# Substitutions in a nanobody designed against a DUF305 protein

The target was a DUF305 domain-containing protein from Micromonospora.

Target sequence: MIGGLDRVFLHAMTAHQERTLAIVRVAPQRIRQPGLRTLVAAVEATETDEVAQAREWLRAAGPDPGGHRHEHPDPSGAPDPVSRLRDTPAAGYDAVLVAVLVAQQRQAAELARAHLALAASPAVRDLARRIDESRTAQIRLLSALPVARVAP

Starting nanobody (VHH), numbered sequentially along the chain: QVQLQESGGGLVQAGGSLRLSCAASGRVSRPLRMGWFRQAPGKEREFVAAILVAFDEENYADSVKGRFTISRDNAKNTVYLQMNSLKPEDTAVYYCAANRTLSGSGRFDYWGQGTQVTVSS

The two are predicted to dock like this:
């Protein structure tokens, strides 16, 4: 049984995940490093599954009480990540992609971590814990790539 | 989706060697992690070795450490298990396994059909 704060978390996290998915669905075409291509594919698969699960829980719980929608705006003042990647020359593409994804995954981990103490549903708490752990592992793997070690 | 095909099993004398191969195929993506499990008659399936493909990070069960080596060929999307100093206790069906996600669960989602390894005295 998911609570009100669980609903807020699931909506916020899925909105964030959809922004990450928008990045990783266009990015593979220009990736030069095979390791980065594999990791980006894993990010896409992971977040696709997570969004599907979150949406199923929200559907099963019925319409949101009060009828309000929670909007979680993108950080203002920063270039849109997809536009930034589009405008990056081929030689720098992998490095910019790593930087963009590390930032995305840090934000997802922070959101998930913040919900751990607030979760009412054990299943939602387990998802938040797994997201925190998964994104932390993804940041480590992204940062270990050769392009990340020489990037600005 | 990922499809896995093992090869290289067979009969070998104790002390001998075998190399197992597992080819991964799939339209959309390469597996992130590939590994080997084994199941002896009447026993639970047990972990043998795994590799995080893009990073060549290898993990081994204690029972095979120093005798077995996992490796990969990225061009062929294939992993190998070199099994040296084989013992009768290594007799089992060996299964290739893979996953494509970093979901935090640690599970392997894709499994091959298995290949028989038999080590005789």
């Amino acid at each position: 049984m998911i609570g009100g704060l669980d609903r807020v978390f699931l909506h916020a996290m899925t909105a964030h995940q959809e922004r990450t998915l928008a990045i990783v669905r266009v990015a593979p075409q220009r990736i030069r490093q095979p390791g980065l291509r594999t990791l980006v594919a894993a990010v896409e698969a992971t977040e696709t599954d997570e969004v599907a699960q979150a949406r199923e829980w929200l559907r099963a719980a019925g319409p949101d009480p009060g009828g309000h929608r929670h909007e979680h705006p993108d950080p203002s003042g920063a270039p849109d990540p997809v536009s930034r990647l589009r405008d990056t020359p081929a030689a720098g593409y992998d490095a910019v992609l790593v930087a963009v994804l590390v930032a995305q995954q840090r934000q997802a981990a922070e959101l998930a971590r913040a919900h751990l103490a607030l979760a009412a549903s054990p299943a939602v708490r387990d998802l938040a814990r797994r997201i925190d752990e998964s994104r932390t592992a993804q940041i480590r793997l992204l940062s270990a790539l050769p392009v990340a070690r020489v990037a600005p | 989706q990922v499809q896995l095909q093992e090869s290289g099993g067979g009969l070998v004398q104790a002390g001998g060697s075998l190399r197992l191969s597992c080819a991964a195929s799939g339209r959309v993506s390469r597996p992130l992690r590939m590994g080997w499990f084994r199941q002896a008659p009447g026993k639970e399936r047990e972990f043998v070795a795994a590799i995080l493909v893009a990073f060549d990070e290898e993990n081994y069960a204690d029972s095979v450490k120093g005798r077995f080596t996992i490796s990969r060929d990225n061009a062929k999307n294939t992993v190998y298990l070199q099994m040296n100093s084989l013992k009768p206790e290594d007799t089992a069906v060996y299964y290739c396994a893979a996953n494509r996600t970093l979901s935090g669960s640690g599970r392997f989602d894709y499994w091959g059909q298995g290949t028989q390894v038999t080590v005789s005295s």

All complexes were modelled, and the binding outcomes drawn from them were predictions rather than measurements.

## F55M and T101I

Introducing F55M in CDR2 and T101I in CDR3 was predicted to weaken binding greatly. In the starting binder, F55 lay against target L141 and L145, and T101 against the helical target residues A45 and T46. With the aromatic ring and the threonine hydroxyl gone, the variant could not be placed reliably, and the starting design was kept.

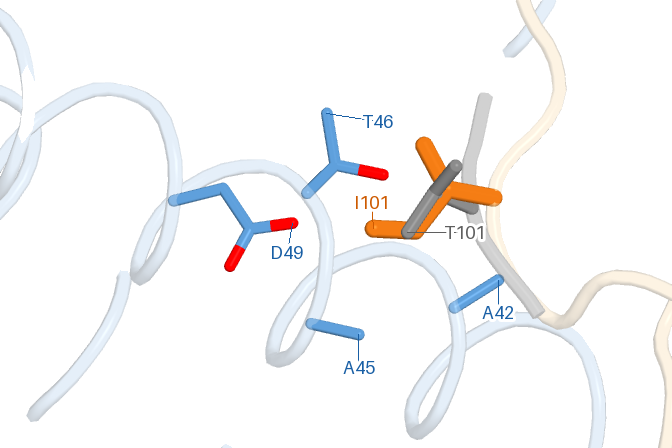
T101I overlaid on the earlier pose, with the old side chain gray, the new one orange and target A42, A45, T46 and D49 blue. These views use one predicted model apiece and draw its polar contacts as dashes; the text follows the consensus of the predictions, so the two can differ.

## R100S, T101Q and S103L

The CDR3 substitutions R100S, T101Q and S103L gave a much poorer predicted binder and were discarded. Binder R100 had only grazed target A42 and A45, and S103 had grazed target T46, R130 and S134. The longer glutamine may have fitted badly where T101 met the helix, but no dependable binding mode emerged to confirm this.

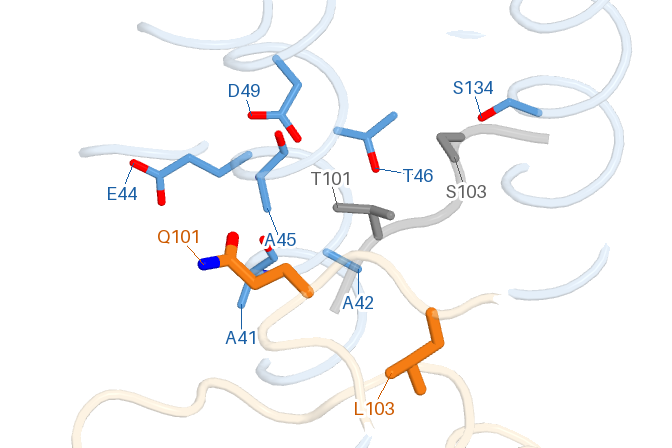
T101Q and S103L overlaid on the earlier pose, near target A45, T46, D49 and S134.

## F55I and T101L

The variant carrying F55I and T101L was inferior by the score to the starting design, which was retained. Branched aliphatic side chains replaced the ring beside target L141 and L145 and the threonine beside target A45 and T46. Their contacts were uncertain, but the result suggested that hydrophobicity alone was insufficient.

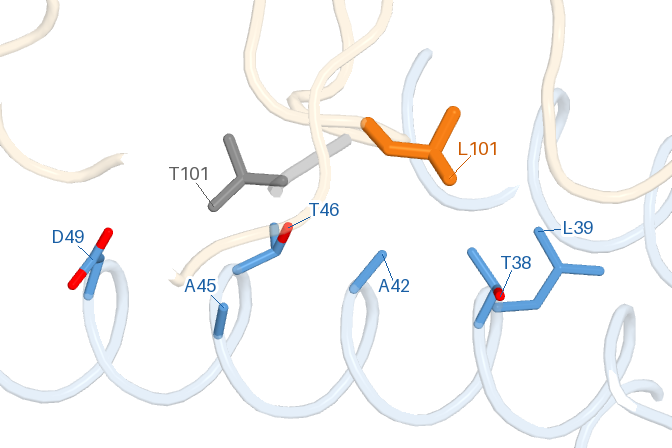
T101L with target A42, A45, T46 and D49.

## F55L and L102W

F55L with L102W in CDR3 left predicted binding essentially unchanged, so neither was adopted. Binder L102 had rested against target Q138 and L141, with backbone hydrogen bonds to T46 and S134. Tryptophan lost the S134 bond but also reached target L39, A42 and A137, and binder A54 gained contact with L39. Binder L55 kept target L141 but lost L145, so gains and losses may have cancelled.

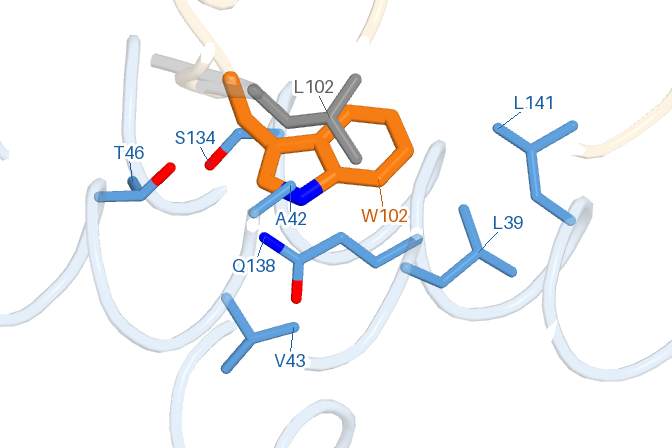
L102W among target L39, A42, T46, Q138 and L141.

## A54G and L102N

With A54G in CDR2 and L102N, the modelled interface deteriorated sharply, and both were dropped. Glycine removed the methyl group beside target T38, while asparagine put a polar amide where leucine had met target Q138 and L141. Burying an amide without hydrogen-bond partners is costly, a plausible cause, although the variant had no reliable orientation.

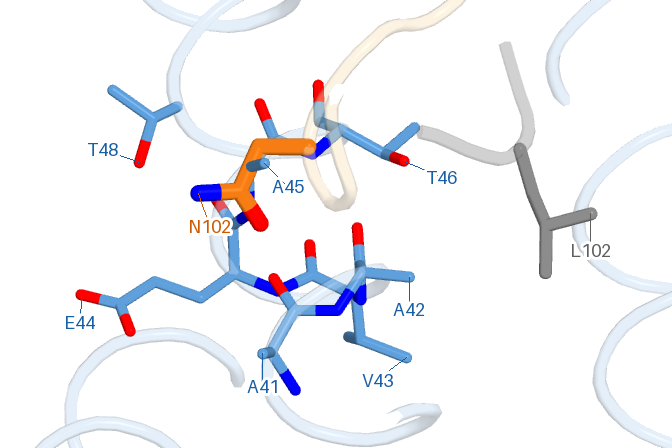
L102N overlaid on the earlier pose, near target A42, V43, A45 and T46.

## F55V and E57D

Two CDR2 substitutions, F55V and E57D, were predicted to weaken binding and were not kept. Binder E57 had formed a salt bridge with target R140. Aspartate retains the charge with less reach, and valine offered less surface than phenylalanine to target L141 and L145. The complex was too uncertain to show which shortening mattered.

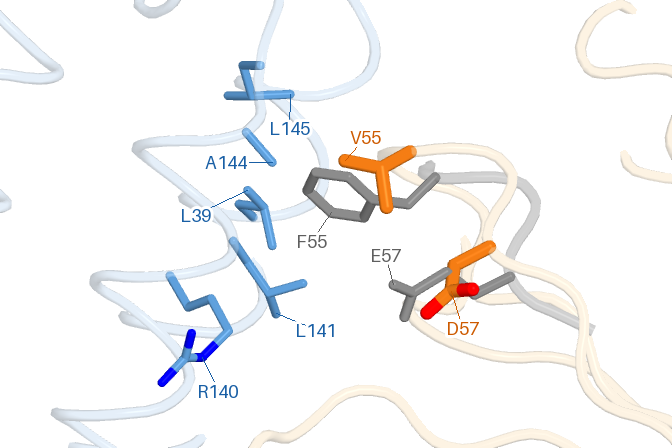
F55V and E57D with target R140, L141 and L145.

## F55W and S103G

Combining F55W and S103G produced a poorer predicted binder, leaving the starting sequence as the best design so far. Tryptophan enlarged the ring next to target L141 and L145, and glycine replaced a lightly engaged serine. Crowding or a looser CDR3 could have contributed, but the new contacts could not be assigned with confidence.

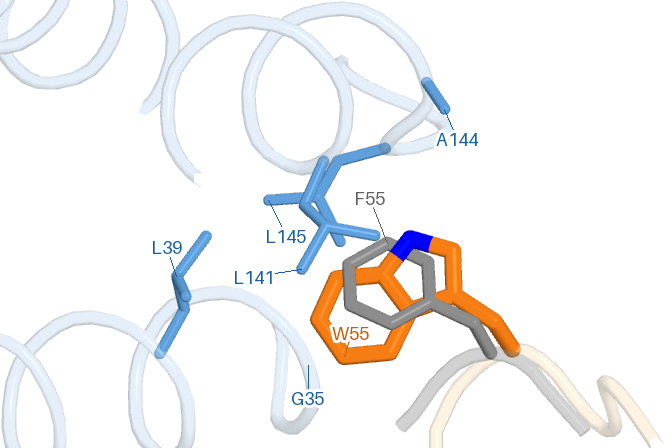
F55W with target G35, L39, L141 and L145.

## F55V and L102F

The modelled interface improved with F55V and L102F, and this variant became the best design so far. Binder F102 kept the packing with target Q138 and L141 and the backbone hydrogen bond to T46, lost the bond to S134, and added contact with A42. Binder V55 only brushed target L141 and L145, while binder A54 gained target L39. A ring spanning A42 and L141 was a plausible source of the gain, though L102F was not tested alone.

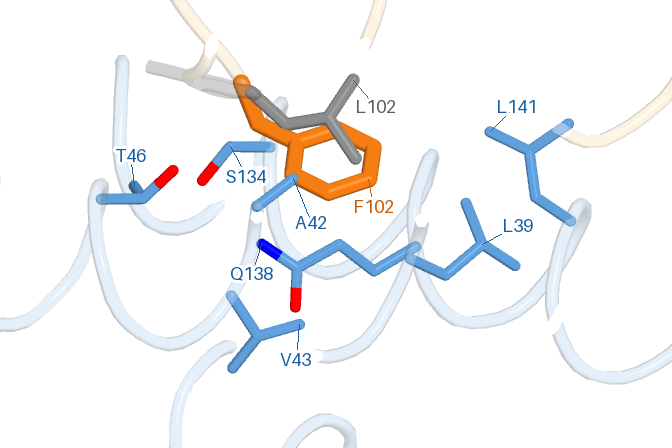
L102F among target A42, T46, Q138 and L141.

## L52I and A54G

Adding L52I and A54G in CDR2 was predicted to strengthen binding, and both were carried forward. Binder I52 met target L141, as leucine had. Binder A54 had by then been seated against target G35, T38 and L39, whereas glycine only skimmed G35 and T38. These contacts did not explain the gain; glycine may have let the loop settle differently.

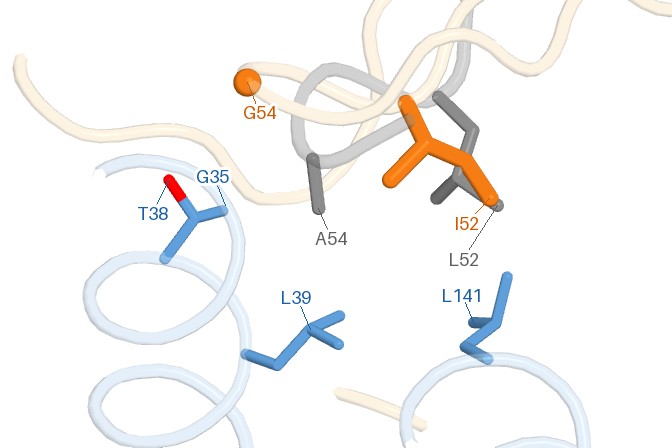
A54G and L52I with target G35, T38, L39 and L141.

## G54Q and F102M

The G54Q and F102M variant was far inferior by the score to the best design so far and was set aside. Binder Q54 pressed more closely on target G35 and T38. M102 exchanged target A42 for A137 and regained the backbone hydrogen bond to S134, and binder S103 gained one to target R130. Loss of the ring or of glycine's flexibility may have outweighed these additions.

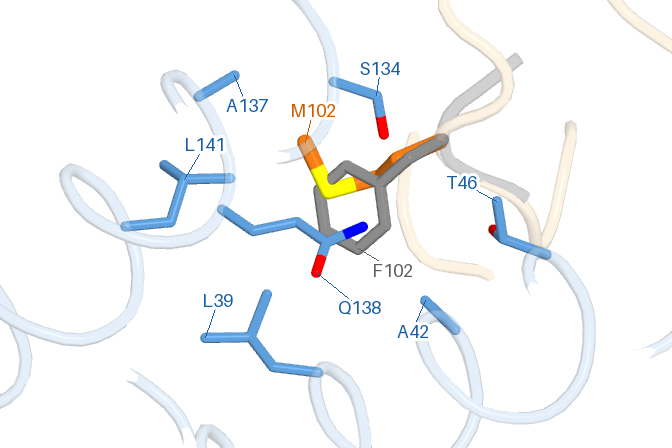
F102M among target A42, T46, S134, A137, Q138 and L141.

## L32I and T101L

Predicted binding weakened greatly with L32I in CDR1 and T101L, and neither was retained. Binder L32 had leaned on target A42, but isoleucine found no lasting partner. L101 contacted A42 in place of target A45 and T46. Binder P31, V55 and F102 gained contacts with target A42, T38 and L39, respectively, suggesting a shift to a less favorable seating.

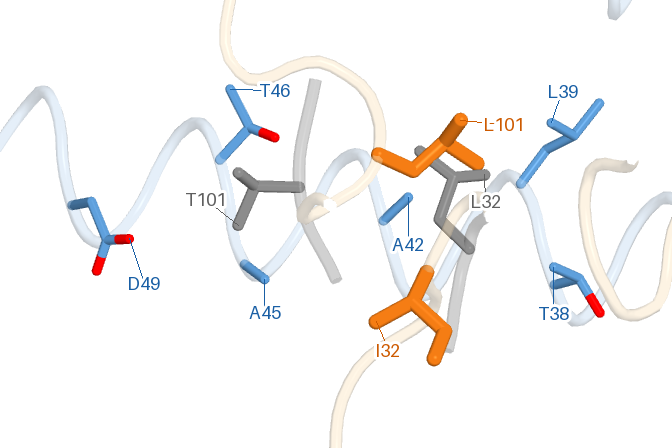
T101L and L32I with target T38, A42, A45 and T46.

## G54N, R100I and F102I

Together, G54N, R100I and F102I made a much poorer predicted binder and were rejected. Light contacts became closer ones, for N54 with target G35 and T38 and for I100 with target A45. Binder I102 gained target V43 and a backbone hydrogen bond to S134 but lost L141, so it may have been too short to span the site as phenylalanine had.

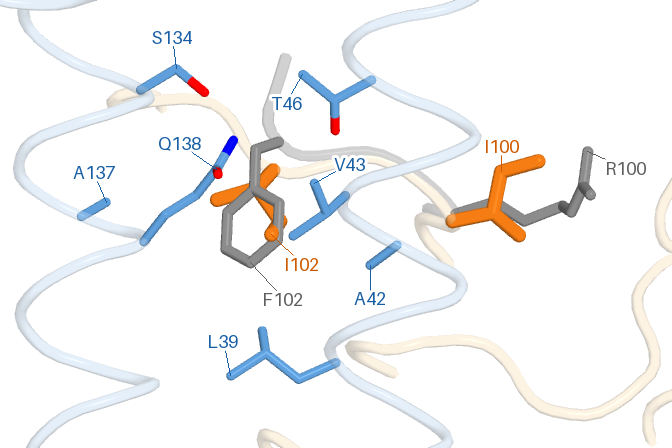
F102I and R100I with target A42, V43, T46, S134 and Q138.

## L32V, G54E and F102W

The modelled interface deteriorated severely with L32V, G54E and F102W, which were not carried forward. Valine shortened the side chain facing target A42, glutamate brought charge near target G35 and T38, and no trustworthy placement resulted. Tryptophan had been tolerated at binder position 102 alongside F55L, so the other substitutions or the changed background may have been responsible.

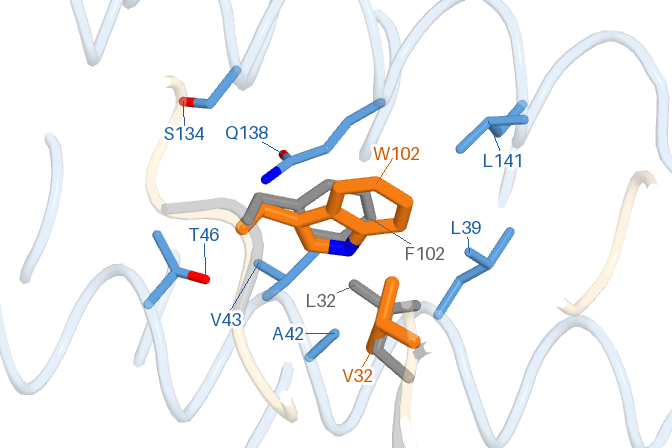
F102W and L32V with target L39, A42, T46 and L141.

## P31I, D56G and S103R

The variant with P31I in CDR1, D56G in CDR2 and S103R in CDR3 was superior by the score and became the best design so far. Binder S103 had only grazed target R130, whereas the long, positively charged arginine formed a salt bridge with target D49. Binder I31 brushed target T38 as proline had, and position 56 made no persistent contact before or after. The salt bridge was the likeliest explanation, although changes in loop shape could not be excluded.

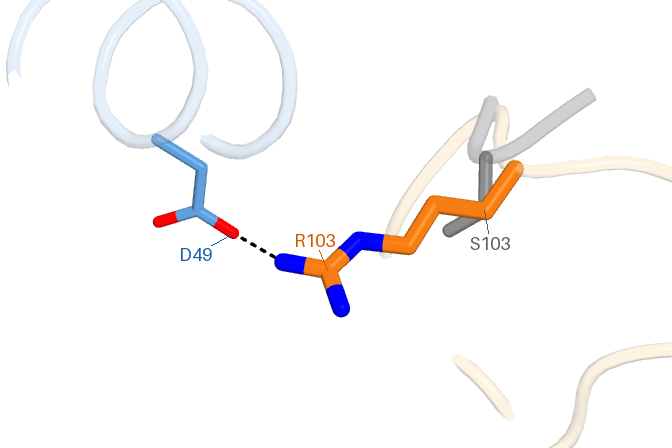
S103R with target D49.

## E57I and F102T

E57I and F102T were predicted to weaken binding substantially and were discarded. Isoleucine could not preserve the salt bridge with target R140, and the small, polar threonine was unlikely to cover target A42, Q138 and L141 as phenylalanine had. The binding mode became uncertain, and the two effects could not be separated.

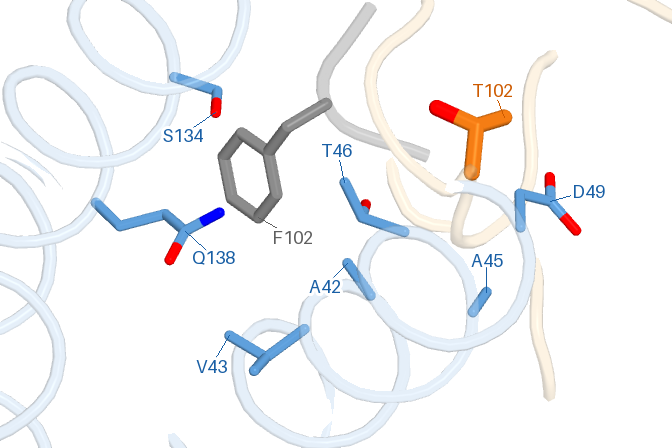
F102T overlaid on the earlier pose, near target A42, T46, S134 and Q138.

## S29F and R107Y

With S29F in CDR1 and R107Y in CDR3, the variant was comparable by the score, and the best design so far stood. Neither binder position engaged the target consistently before or after substitution, so the new aromatic rings probably had nothing to bind.

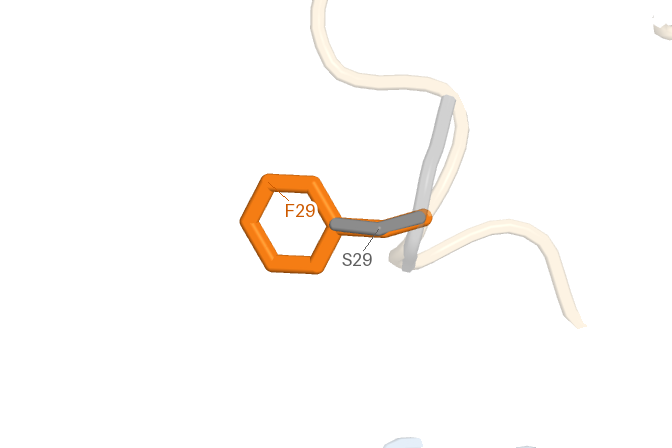
S29F, with no target residue close enough to be drawn.

## V55T, E57V and F102M

A far poorer predicted binder resulted from V55T, E57V and F102M, and none was kept. In the best design so far, V55 lay against target G35 and L39, where threonine would add a hydroxyl to a nonpolar contact. The variant also lacked the carboxylate paired with target R140 and the ring between target A42 and L141. Any of these changes could have contributed, as no reliable complex was obtained.

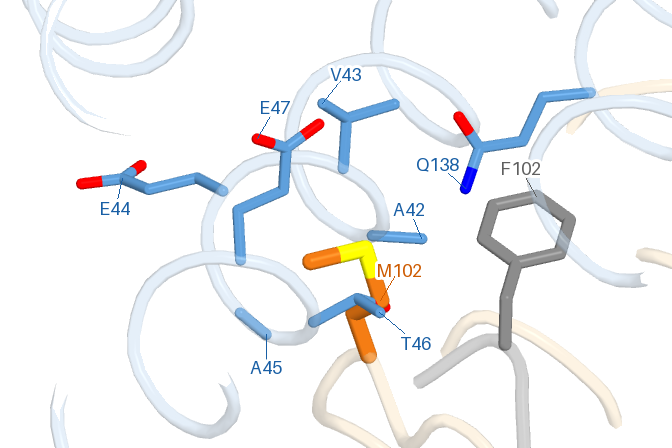
F102M overlaid on the earlier pose, near target A42, V43, T46 and Q138.

## P31I, L52I, A54G, F55V, D56G, L102F and S103R combined

The best design overall carried these seven substitutions and was a far better predicted binder than the starting nanobody, with a confidently modelled interface.

Final sequence: QVQLQESGGGLVQAGGSLRLSCAASGRVSRILRMGWFRQAPGKEREFVAAIIVGVGEENYADSVKGRFTISRDNAKNTVYLQMNSLKPEDTAVYYCAANRTFRGSGRFDYWGQGTQVTVSS

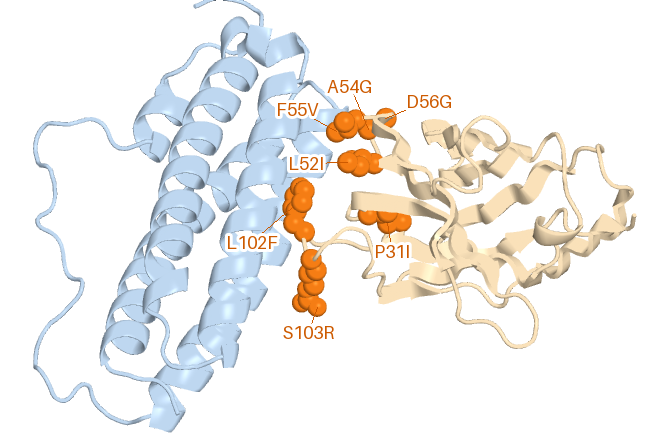
The whole final complex, with the target pale blue, the binder pale orange and the side chains that differ from the start as orange spheres.

The predictions favored a largely nonpolar core flanked by salt bridges. At its center, binder F102 spanned the helical target residues A42, Q138 and L141 and made a backbone hydrogen bond with T46. Aliphatic binder side chains surrounded it, with L32 on target A42, I52 on target L141 and V55 on target G35 and L39. The binder's compact T101 sat against target A45 and T46, and its V53 made a backbone hydrogen bond with target T38. Long charged side chains completed the site, pairing binder E57 with target R140 and binder R103 with target D49.

The predictions disfavored variants with asparagine, threonine, methionine or isoleucine at binder position 102, larger residues at 101, or polar or charged side chains in place of G54. The same held for β-branched residues at 32 and each tested replacement of E57. Because substitutions were always made in groups, these preferences remained inferences. Extra contacts alone did not ensure a gain, and the predictions favored keeping phenylalanine at 102, small residues at 54 and 101, and complementary charges at 57 and 103.